The target is a Hypervirulence associated protein TUDOR domain-containing protein from the fungal suborder Marasmiineae, or possibly one domain of it. Its site is a patch of strands and loops that mixes hydrophobic and acidic side chains.

Target sequence: MSKNSDTETYTGNYQVGDHVEYHPVPGRALNTTEGEIVDVATSKEPVGPGGQKVNASPDDPRYVIRNDNTGKETGYREKHITGRAE

Starting nanobody: QVQLVESGGGLVRTGGSLRLSCAASGSISAFYTSKWYRQAPGLQREWIATIKADGGVTYASSVEGRFTGSRENEETVYLYLNNLEPEDTAVYYCEVWAKGSGRLYWGQGTQVTVSS

This is the structural model for those sequences.
Amino acid sequence: MSKNSDTETYTGNYQVGDHVEYHPVPGRALNTTEGEIVDVATSKEPVGPGGQKVNASPDDPRYVIRNDNTGKETGYREKHITGRAE
Amino acid sequence: QVQLVESGGGLVRTGGSLRLSCAASGSISAFYTSKWYRQAPGLQREWIATIKADGGVTYASSVEGRFTGSRENEETVYLYLNNLEPEDTAVYYCEVWAKGSGRLYWGQGTQVTVSS
Repeated sequence: MSKNSDTETYTGNYQVGDHVEYHPVPGRALNTTEGEIVDVATSKEPVGPGGQKVNASPDDPRYVIRNDNTGKETGYREKHITGRAE
Repeated sequence: QVQLVESGGGLVRTGGSLRLSCAASGSISAFYTSKWYRQAPGLQREWIATIKADGGVTYASSVEGRFTGSRENEETVYLYLNNLEPEDTAVYYCEVWAKGSGRLYWGQGTQVTVSS
């Protein structure tokens, strides 16, 4: 999937600074946790503490979420996020 | 319509330095996370640096120690390019997440050309 530099191509529902509820592993038990989105990757770039590169795009972004309890920052696809938290 | 504008590119000799700027052409609220990318002819766009809202900066290994990103204020970031080499020749882009709109913005790019 290839995108031009155009503000109209980002289709994710969340922004940096959002506090969100999310599932760390999709399809696992209904464990949810909360965190803050500290970065959004929309290209091939490193995310998270290990610096793992992800193949993100504006249509398939990765949200770097800092967990409220552990402080760990991990990249997630949007499907992991269930909504904004207060 | 608001756009990001990169500036500060140009022609410089090997070993030279440049300061690139990225600023909005109008108000886009506060810059949250800002990133710099570059693209040389025939190559894929390469991530260079992320400047976080809190001021923290991370760098690609290819530029670490030579390039410095900084946040000037809520609507302007810089990338200082030092000890430039011909392989740094590229169009440099900034990408910004705007706090208020939740939107991602890209600039048009600024050309950096490093001659031997």

Numbering is sequential along each chain, not by an antibody scheme. Nothing is measured in a lab: the structures are predicted, and each effect is judged from the computed interface.

## Mutant 1: G100I+R103P

Changing CDR3 with G100I+R103P gives an equivalent predicted binder, so the starting design remains the running best. Neither glycine nor isoleucine at 100 holds a steady contact. Proline gives up Arg103's hydrogen bond to target Thr7 and only grazes target Gln15, while binder Arg45 gains a salt bridge to target Glu8, perhaps offsetting the loss.

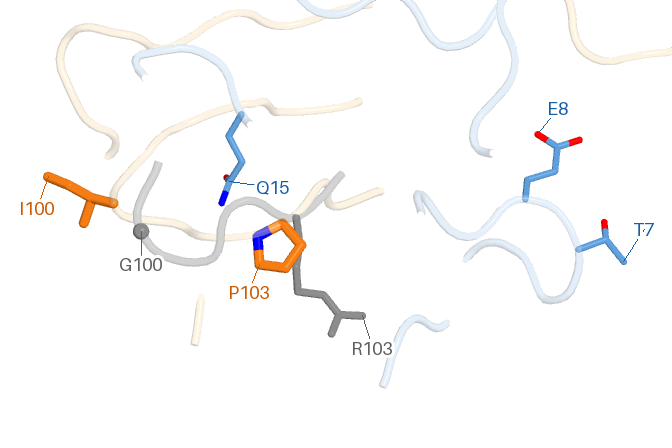
G100I+R103P near target Thr7, Glu8 and Gln15, with old side chains gray, new ones orange and target residues blue. Dashes in these pictures mark polar contacts in a single prediction; the text counts only contacts that most of the models share.

## Mutant 2: Y32F+L104V

Y32F+L104V is a poorer predicted binder. In the running best, Tyr32 in CDR1 rests against target Val16, and Leu104 in CDR3 against target Tyr10. With one hydroxyl removed and the other side chain shortened, the nanobody cannot be placed reliably, and either change could be responsible.

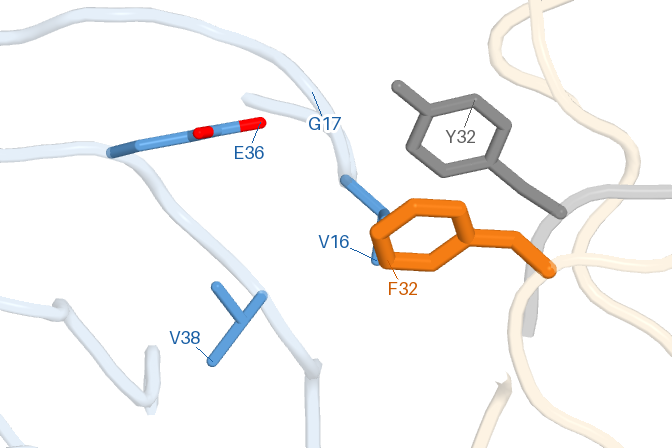
Y32F beside target Val16, Gly17, Glu36 and Val38.

## Mutant 3: L104Y+Y105T

The CDR3 pair L104Y+Y105T also makes a poorer predicted binder. Binder Leu104 and Tyr105 lie against target Tyr10 and Thr7 respectively. Enlarging one and shrinking the other may spoil that fit, though no dependable pose emerges to show it.

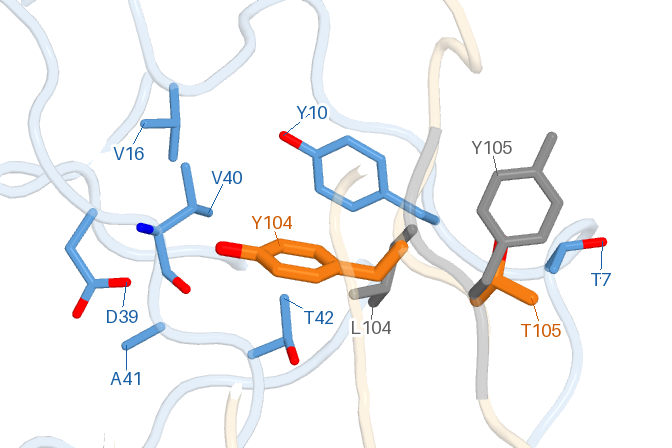
L104Y+Y105T overlaid on the earlier pose, near target Thr7, Tyr10 and Thr42.

## Mutant 4: R103S+Y105L

With R103S+Y105L, predicted binding is essentially unchanged. Both CDR3 positions let go of target Thr7: Ser103 just brushes target Gln15, and Leu105 finds no lasting partner. Binder Thr33 meanwhile settles against target Asp39. The lost contacts appear dispensable.

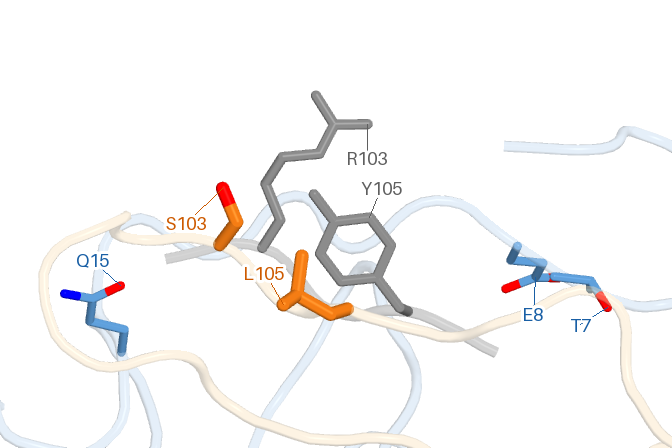
R103S+Y105L near target Thr7, Glu8 and Gln15.

## Mutant 5: G102D+L104R

Adding charges to CDR3 through G102D+L104R yields a poorer predicted binder. Binder Gly102 scarcely reaches target Gln15, whereas Leu104 lies against target Tyr10; the mutant has no reliable placement. Every Leu104 replacement so far fares badly, hinting that this pose relies on it, but none comes alone.

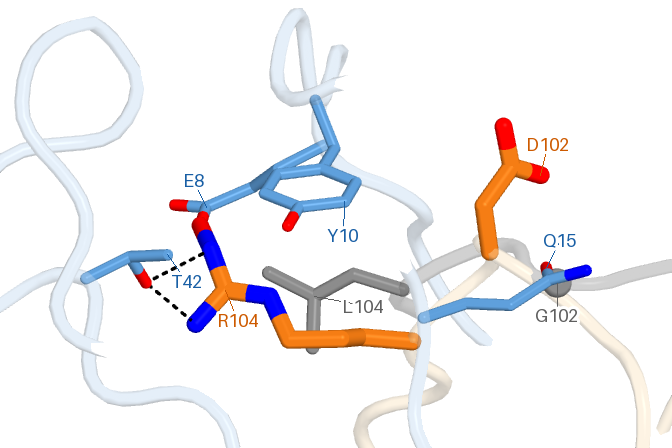
G102D+L104R near target Glu8, Tyr10, Gln15 and Thr42.

## Mutant 6: R103P+Y105R

R103P+Y105R is a far better predicted binder and becomes the running best. The pose shifts, and both CDR3 positions leave target Thr7. Pro103 now sits against target Tyr10, which binder Leu104 releases, while Arg105 hydrogen-bonds to target Thr42 and the backbone of target Glu8.

Proline's ring suits an aromatic face, and arginine offers long reach and hydrogen-bond donors. Since Pro103 brings no gain in mutant 1, the benefit plausibly comes from Arg105 or the combination.

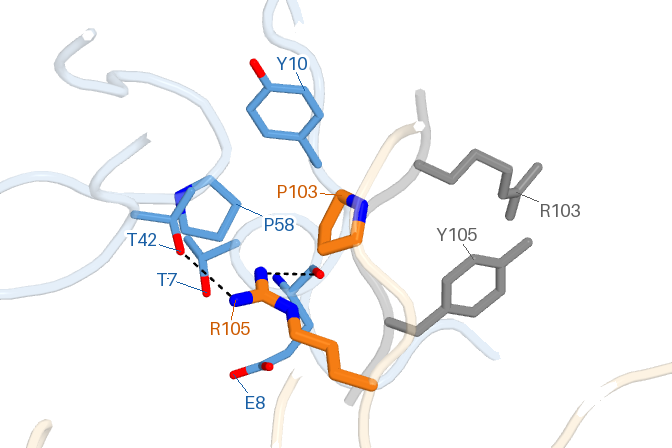
R103P+Y105R among target Thr7, Glu8, Tyr10 and Thr42.

## Mutant 7: T50D+G102K

A far poorer predicted binder results from T50D+G102K. Thr50 in CDR2 lightly touches target Asp39 and Glu45, and binder Gly102 skims target Tyr10 and Gln15. The mutant's pose is uncertain, but aspartate could repel those acids, and lysine could crowd CDR3.

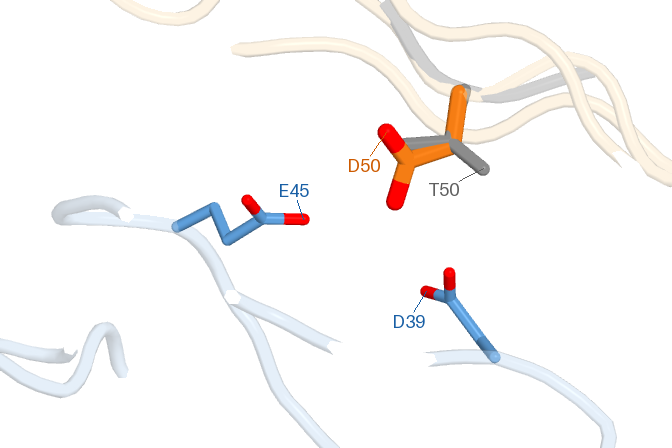
T50D overlaid on the earlier pose, beside target Asp39 and Glu45.

## Mutant 8: T50R+W97M

T50R+W97M is a comparable predicted binder and is not kept. Binder Arg50 turns a faint contact into a salt bridge with target Asp39. In CDR3, Met97 retains tryptophan's contacts with target Val16 and Val40 but loses target Tyr10 and Thr42. Binder Lys52 also loses its salt bridge to target Glu73, acquired in mutant 6. Gains and losses may cancel.

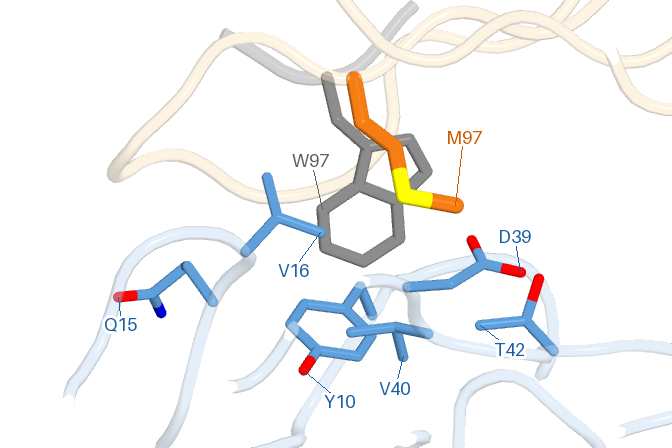
W97M among target Tyr10, Val16, Val40 and Thr42.

## Mutant 9: T33D+K35Y

In CDR1, T33D+K35Y produces a much poorer predicted binder. Binder Lys35 forms salt bridges with target Asp39 and Glu45 and hydrogen-bonds to the target Val40 backbone. Tyrosine removes that charge, while replacing the loosely engaged Thr33 puts an acid near target Asp39. No convincing pose emerges, possibly because of the charge mismatch.

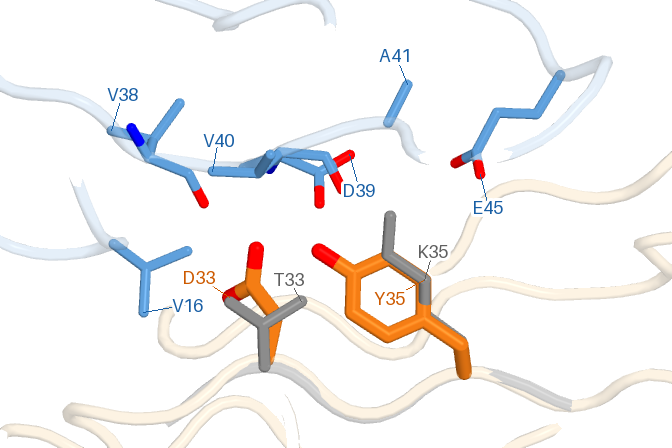
T33D+K35Y overlaid on the earlier pose, near target Val38, Asp39, Val40 and Glu45.

## Mutant 10: K35R+W97M

K35R+W97M is a poorer predicted binder. Binder Arg35 preserves lysine's polar contacts, Met97 again misses target Tyr10 and Thr42, and the bridge to target Glu73 disappears. Methionine is tolerated in mutant 8, so arginine's bulk may be at fault, unless Arg50 compensates there. The contacts do not settle it.

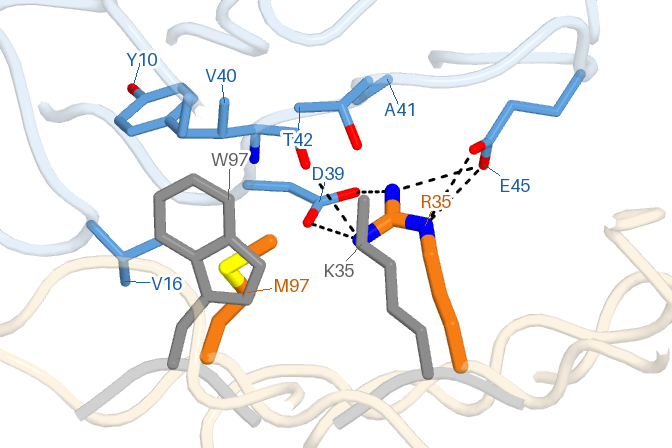
K35R+W97M near target Tyr10, Val16, Asp39, Val40 and Glu45.

## Mutant 11: Y32F+W97Y

The aromatic swaps Y32F+W97Y give a far poorer predicted binder. Binder Phe32 stays against target Val16 and Gly17 but lacks the hydroxyl that bonds to target Glu36. Binder Tyr97 keeps target Val16 and Val40 and hydrogen-bonds to the latter's backbone, yet loses target Tyr10 and Thr42. Methionine loses those too, so they alone cannot explain so large a drop.

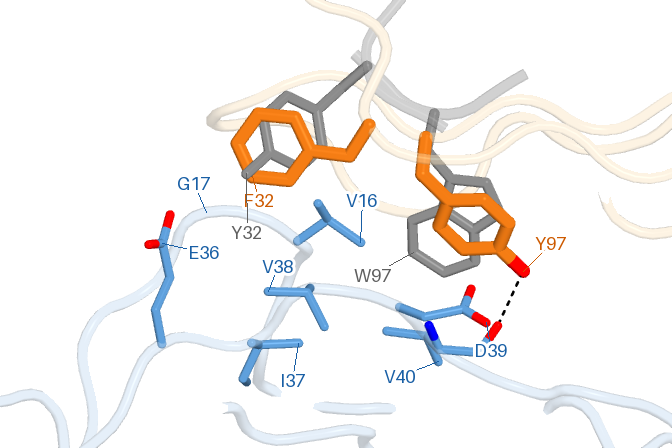
Y32F+W97Y beside target Val16, Gly17, Glu36 and Val40.

## Mutant 12: K35H+W97L

With K35H+W97L, the nanobody is a much poorer predicted binder and has no trustworthy pose. Histidine is shorter than lysine and mostly neutral, so it probably cannot bridge target Asp39 and Glu45. Leucine also offers less surface than tryptophan to target Tyr10, Val16 and Val40.

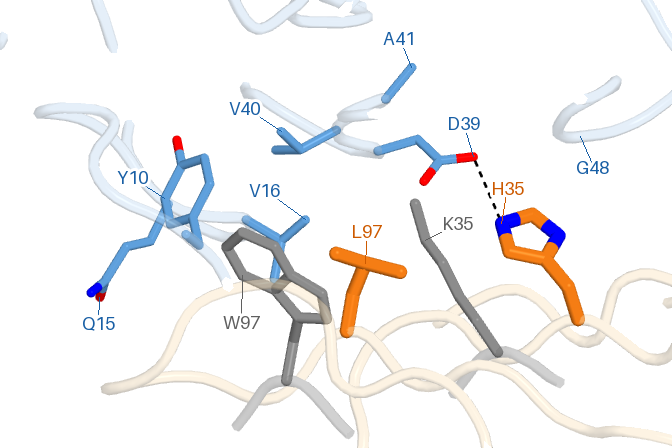
K35H+W97L near target Tyr10, Val16, Asp39 and Val40.

## Mutant 13: K52N+S101Y

K52N+S101Y leaves predicted binding about level. In CDR2, Asn52 trades the salt bridge with target Glu73 for a glancing contact with target Asp39. Tyr101 in CDR3, like serine, hardly reaches target Gln15. That bridge seems optional.

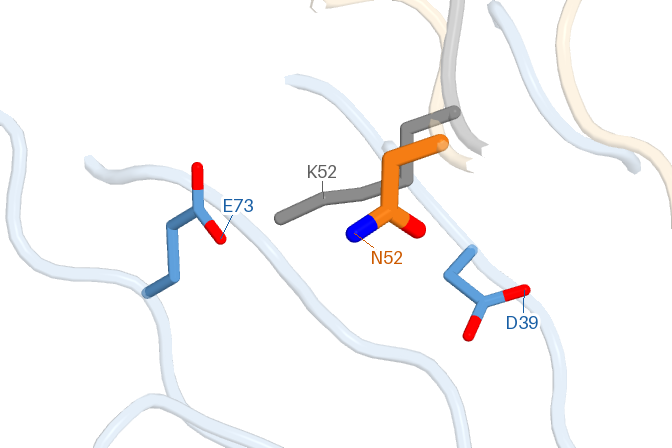
K52N with target Asp39 and Glu73.

## Mutant 14: T33P+S101R

T33P+S101R makes a poorer predicted binder. Binder Pro33 meets target Val16 and Asp39 more closely than threonine does, while Arg101 has no stable partner. The pose shifts, breaking binder Arg105's bond to the target Glu8 backbone and the bridge to target Glu73. Closer local packing may come at the expense of the wider fit.

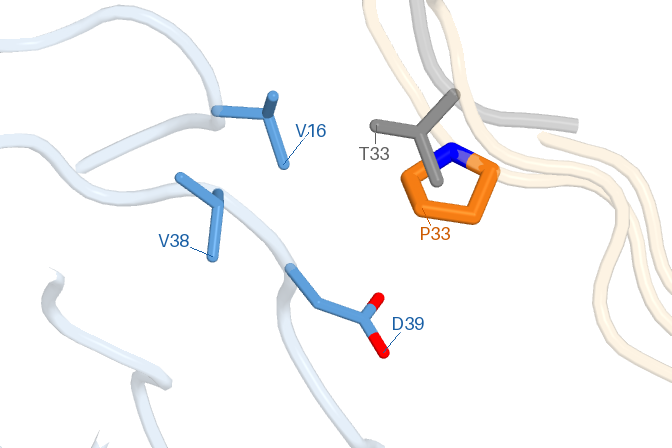
T33P beside target Val16, Val38 and Asp39.

## Mutant 15: K35H+G100T

K35H+G100T is a far poorer predicted binder. Its placement is unresolved, leaving in doubt both the salt bridges from binder position 35 and Gly100's backbone hydrogen bond to target Val16. Threonine may contribute, but every mutant lacking a firm positive charge at 35 drops sharply.

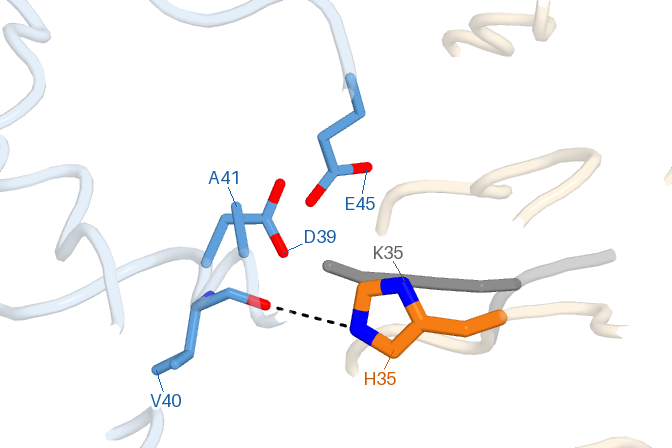
K35H near target Asp39, Val40, Ala41 and Glu45.

## Mutant 16: Y32S+S101R

Y32S+S101R is neither a better nor a poorer predicted binder. Binder Ser32 loses target Gly17 and Glu36 and only grazes target Val16, while position 101 stays at the fringe of target Gln15. Tolerating this loss suggests that W97Y is the costlier change in mutant 11.

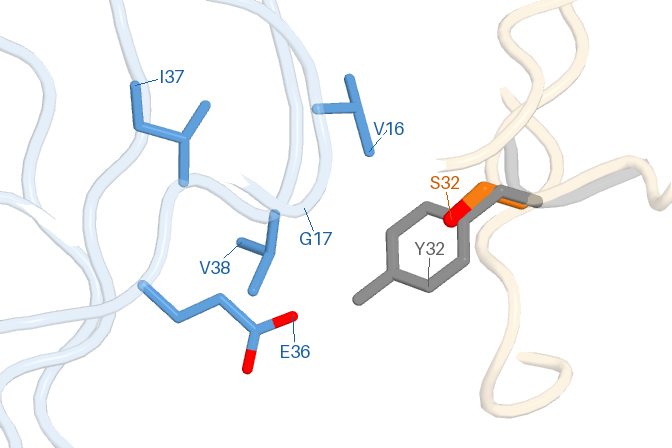
Y32S near target Val16, Gly17 and Glu36.

## Mutant 17: T33V+G100R

T33V+G100R gives a better predicted binder, and both changes join the running best. Binder Val33, threonine's size but nonpolar, nestles against target Val16. Binder Arg100 keeps the backbone-to-backbone bond with that valine, lies along target Gly17 and adds a salt bridge to target Asp18. Binder Trp97 loses target Thr42. Both changes suit their surroundings, so neither takes sole credit.

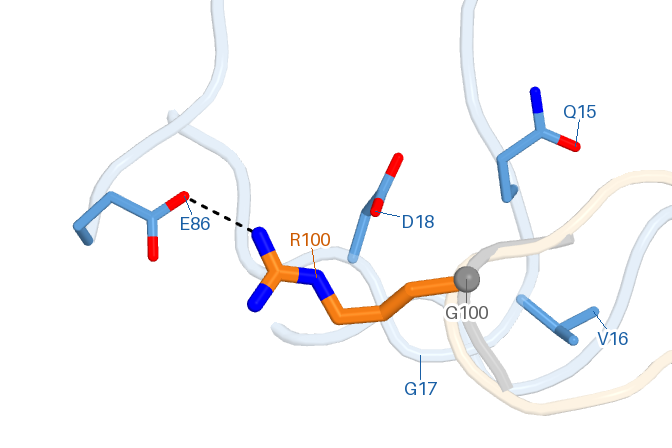
G100R beside target Val16, Gly17 and Asp18.

## Mutant 18: W97R+G102R

Introducing W97R+G102R yields a much poorer predicted binder. Binder Arg97 leaves target Tyr10 and bonds to target Asp39 and the Val40 backbone, which binder Lys35 releases. Binder Arg102 exchanges glycine's backbone bond to target Gln15 for bonds to the target Tyr10 and Gly12 backbones, and binder Arg45 loses its bridge to target Glu8. The new contacts may be competing with more useful ones.

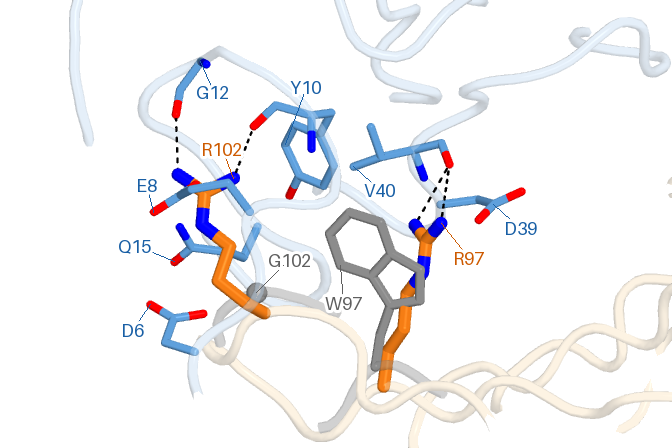
W97R+G102R among target Tyr10, Gly12, Gln15, Asp39 and Val40.

## Mutant 19: L104A+R105Y

L104A+R105Y is a poorer predicted binder. Binder position 104 has no persistent contact before or after, while restoring Tyr105 removes the bond to the target Glu8 backbone. Salt bridges to target Glu8 and Glu73 vanish too. This supports a role for Arg105, although alanine could alter the loop's shape.

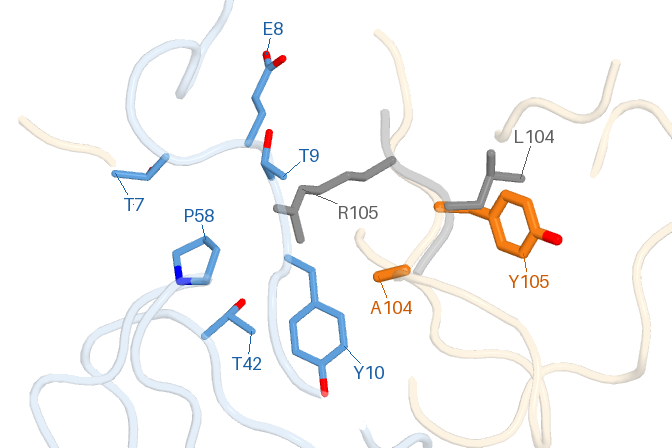
L104A+R105Y near target Glu8, Tyr10 and Thr42.

## The final design

The overall best is mutant 17, carrying T33V+G100R+R103P+Y105R. It is a far better predicted binder than the start, with an interface modelled at moderate confidence.

Final sequence: QVQLVESGGGLVRTGGSLRLSCAASGSISAFYVSKWYRQAPGLQREWIATIKADGGVTYASSVEGRFTGSRENEETVYLYLNNLEPEDTAVYYCEVWAKRSGPLRWGQGTQVTVSS

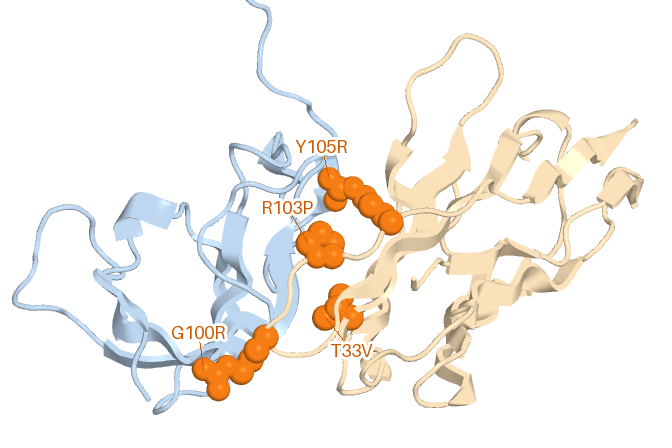
The final complex, with the target pale blue, the binder pale orange and side chains that differ from the start as orange spheres.

## What this target wants

The predictions favor a hydrophobic core with carefully placed positive charges. Binder Lys35 pairs with target Asp39 and Glu45, while the broad ring of Trp97 covers target Tyr10, Val16 and Val40, and framework Trp47 rests on target Glu45 and Pro46. Compact, nonpolar Val33 and Pro103 extend the binder's packing. They arrive paired, respectively, with Arg100, reaching target Asp18, and Arg105, reaching the target Glu8 backbone. Binder positions 52 and 101 appear more permissive.

The predictions disfavor mutants that replace binder Lys35, especially with a neutral residue, put acids near target Asp39, or exchange binder Trp97 for tyrosine, leucine or arginine. Because changes come in pairs, these preferences remain inferences. Added positive charge appears useful where it finds a partner without displacing the core contacts.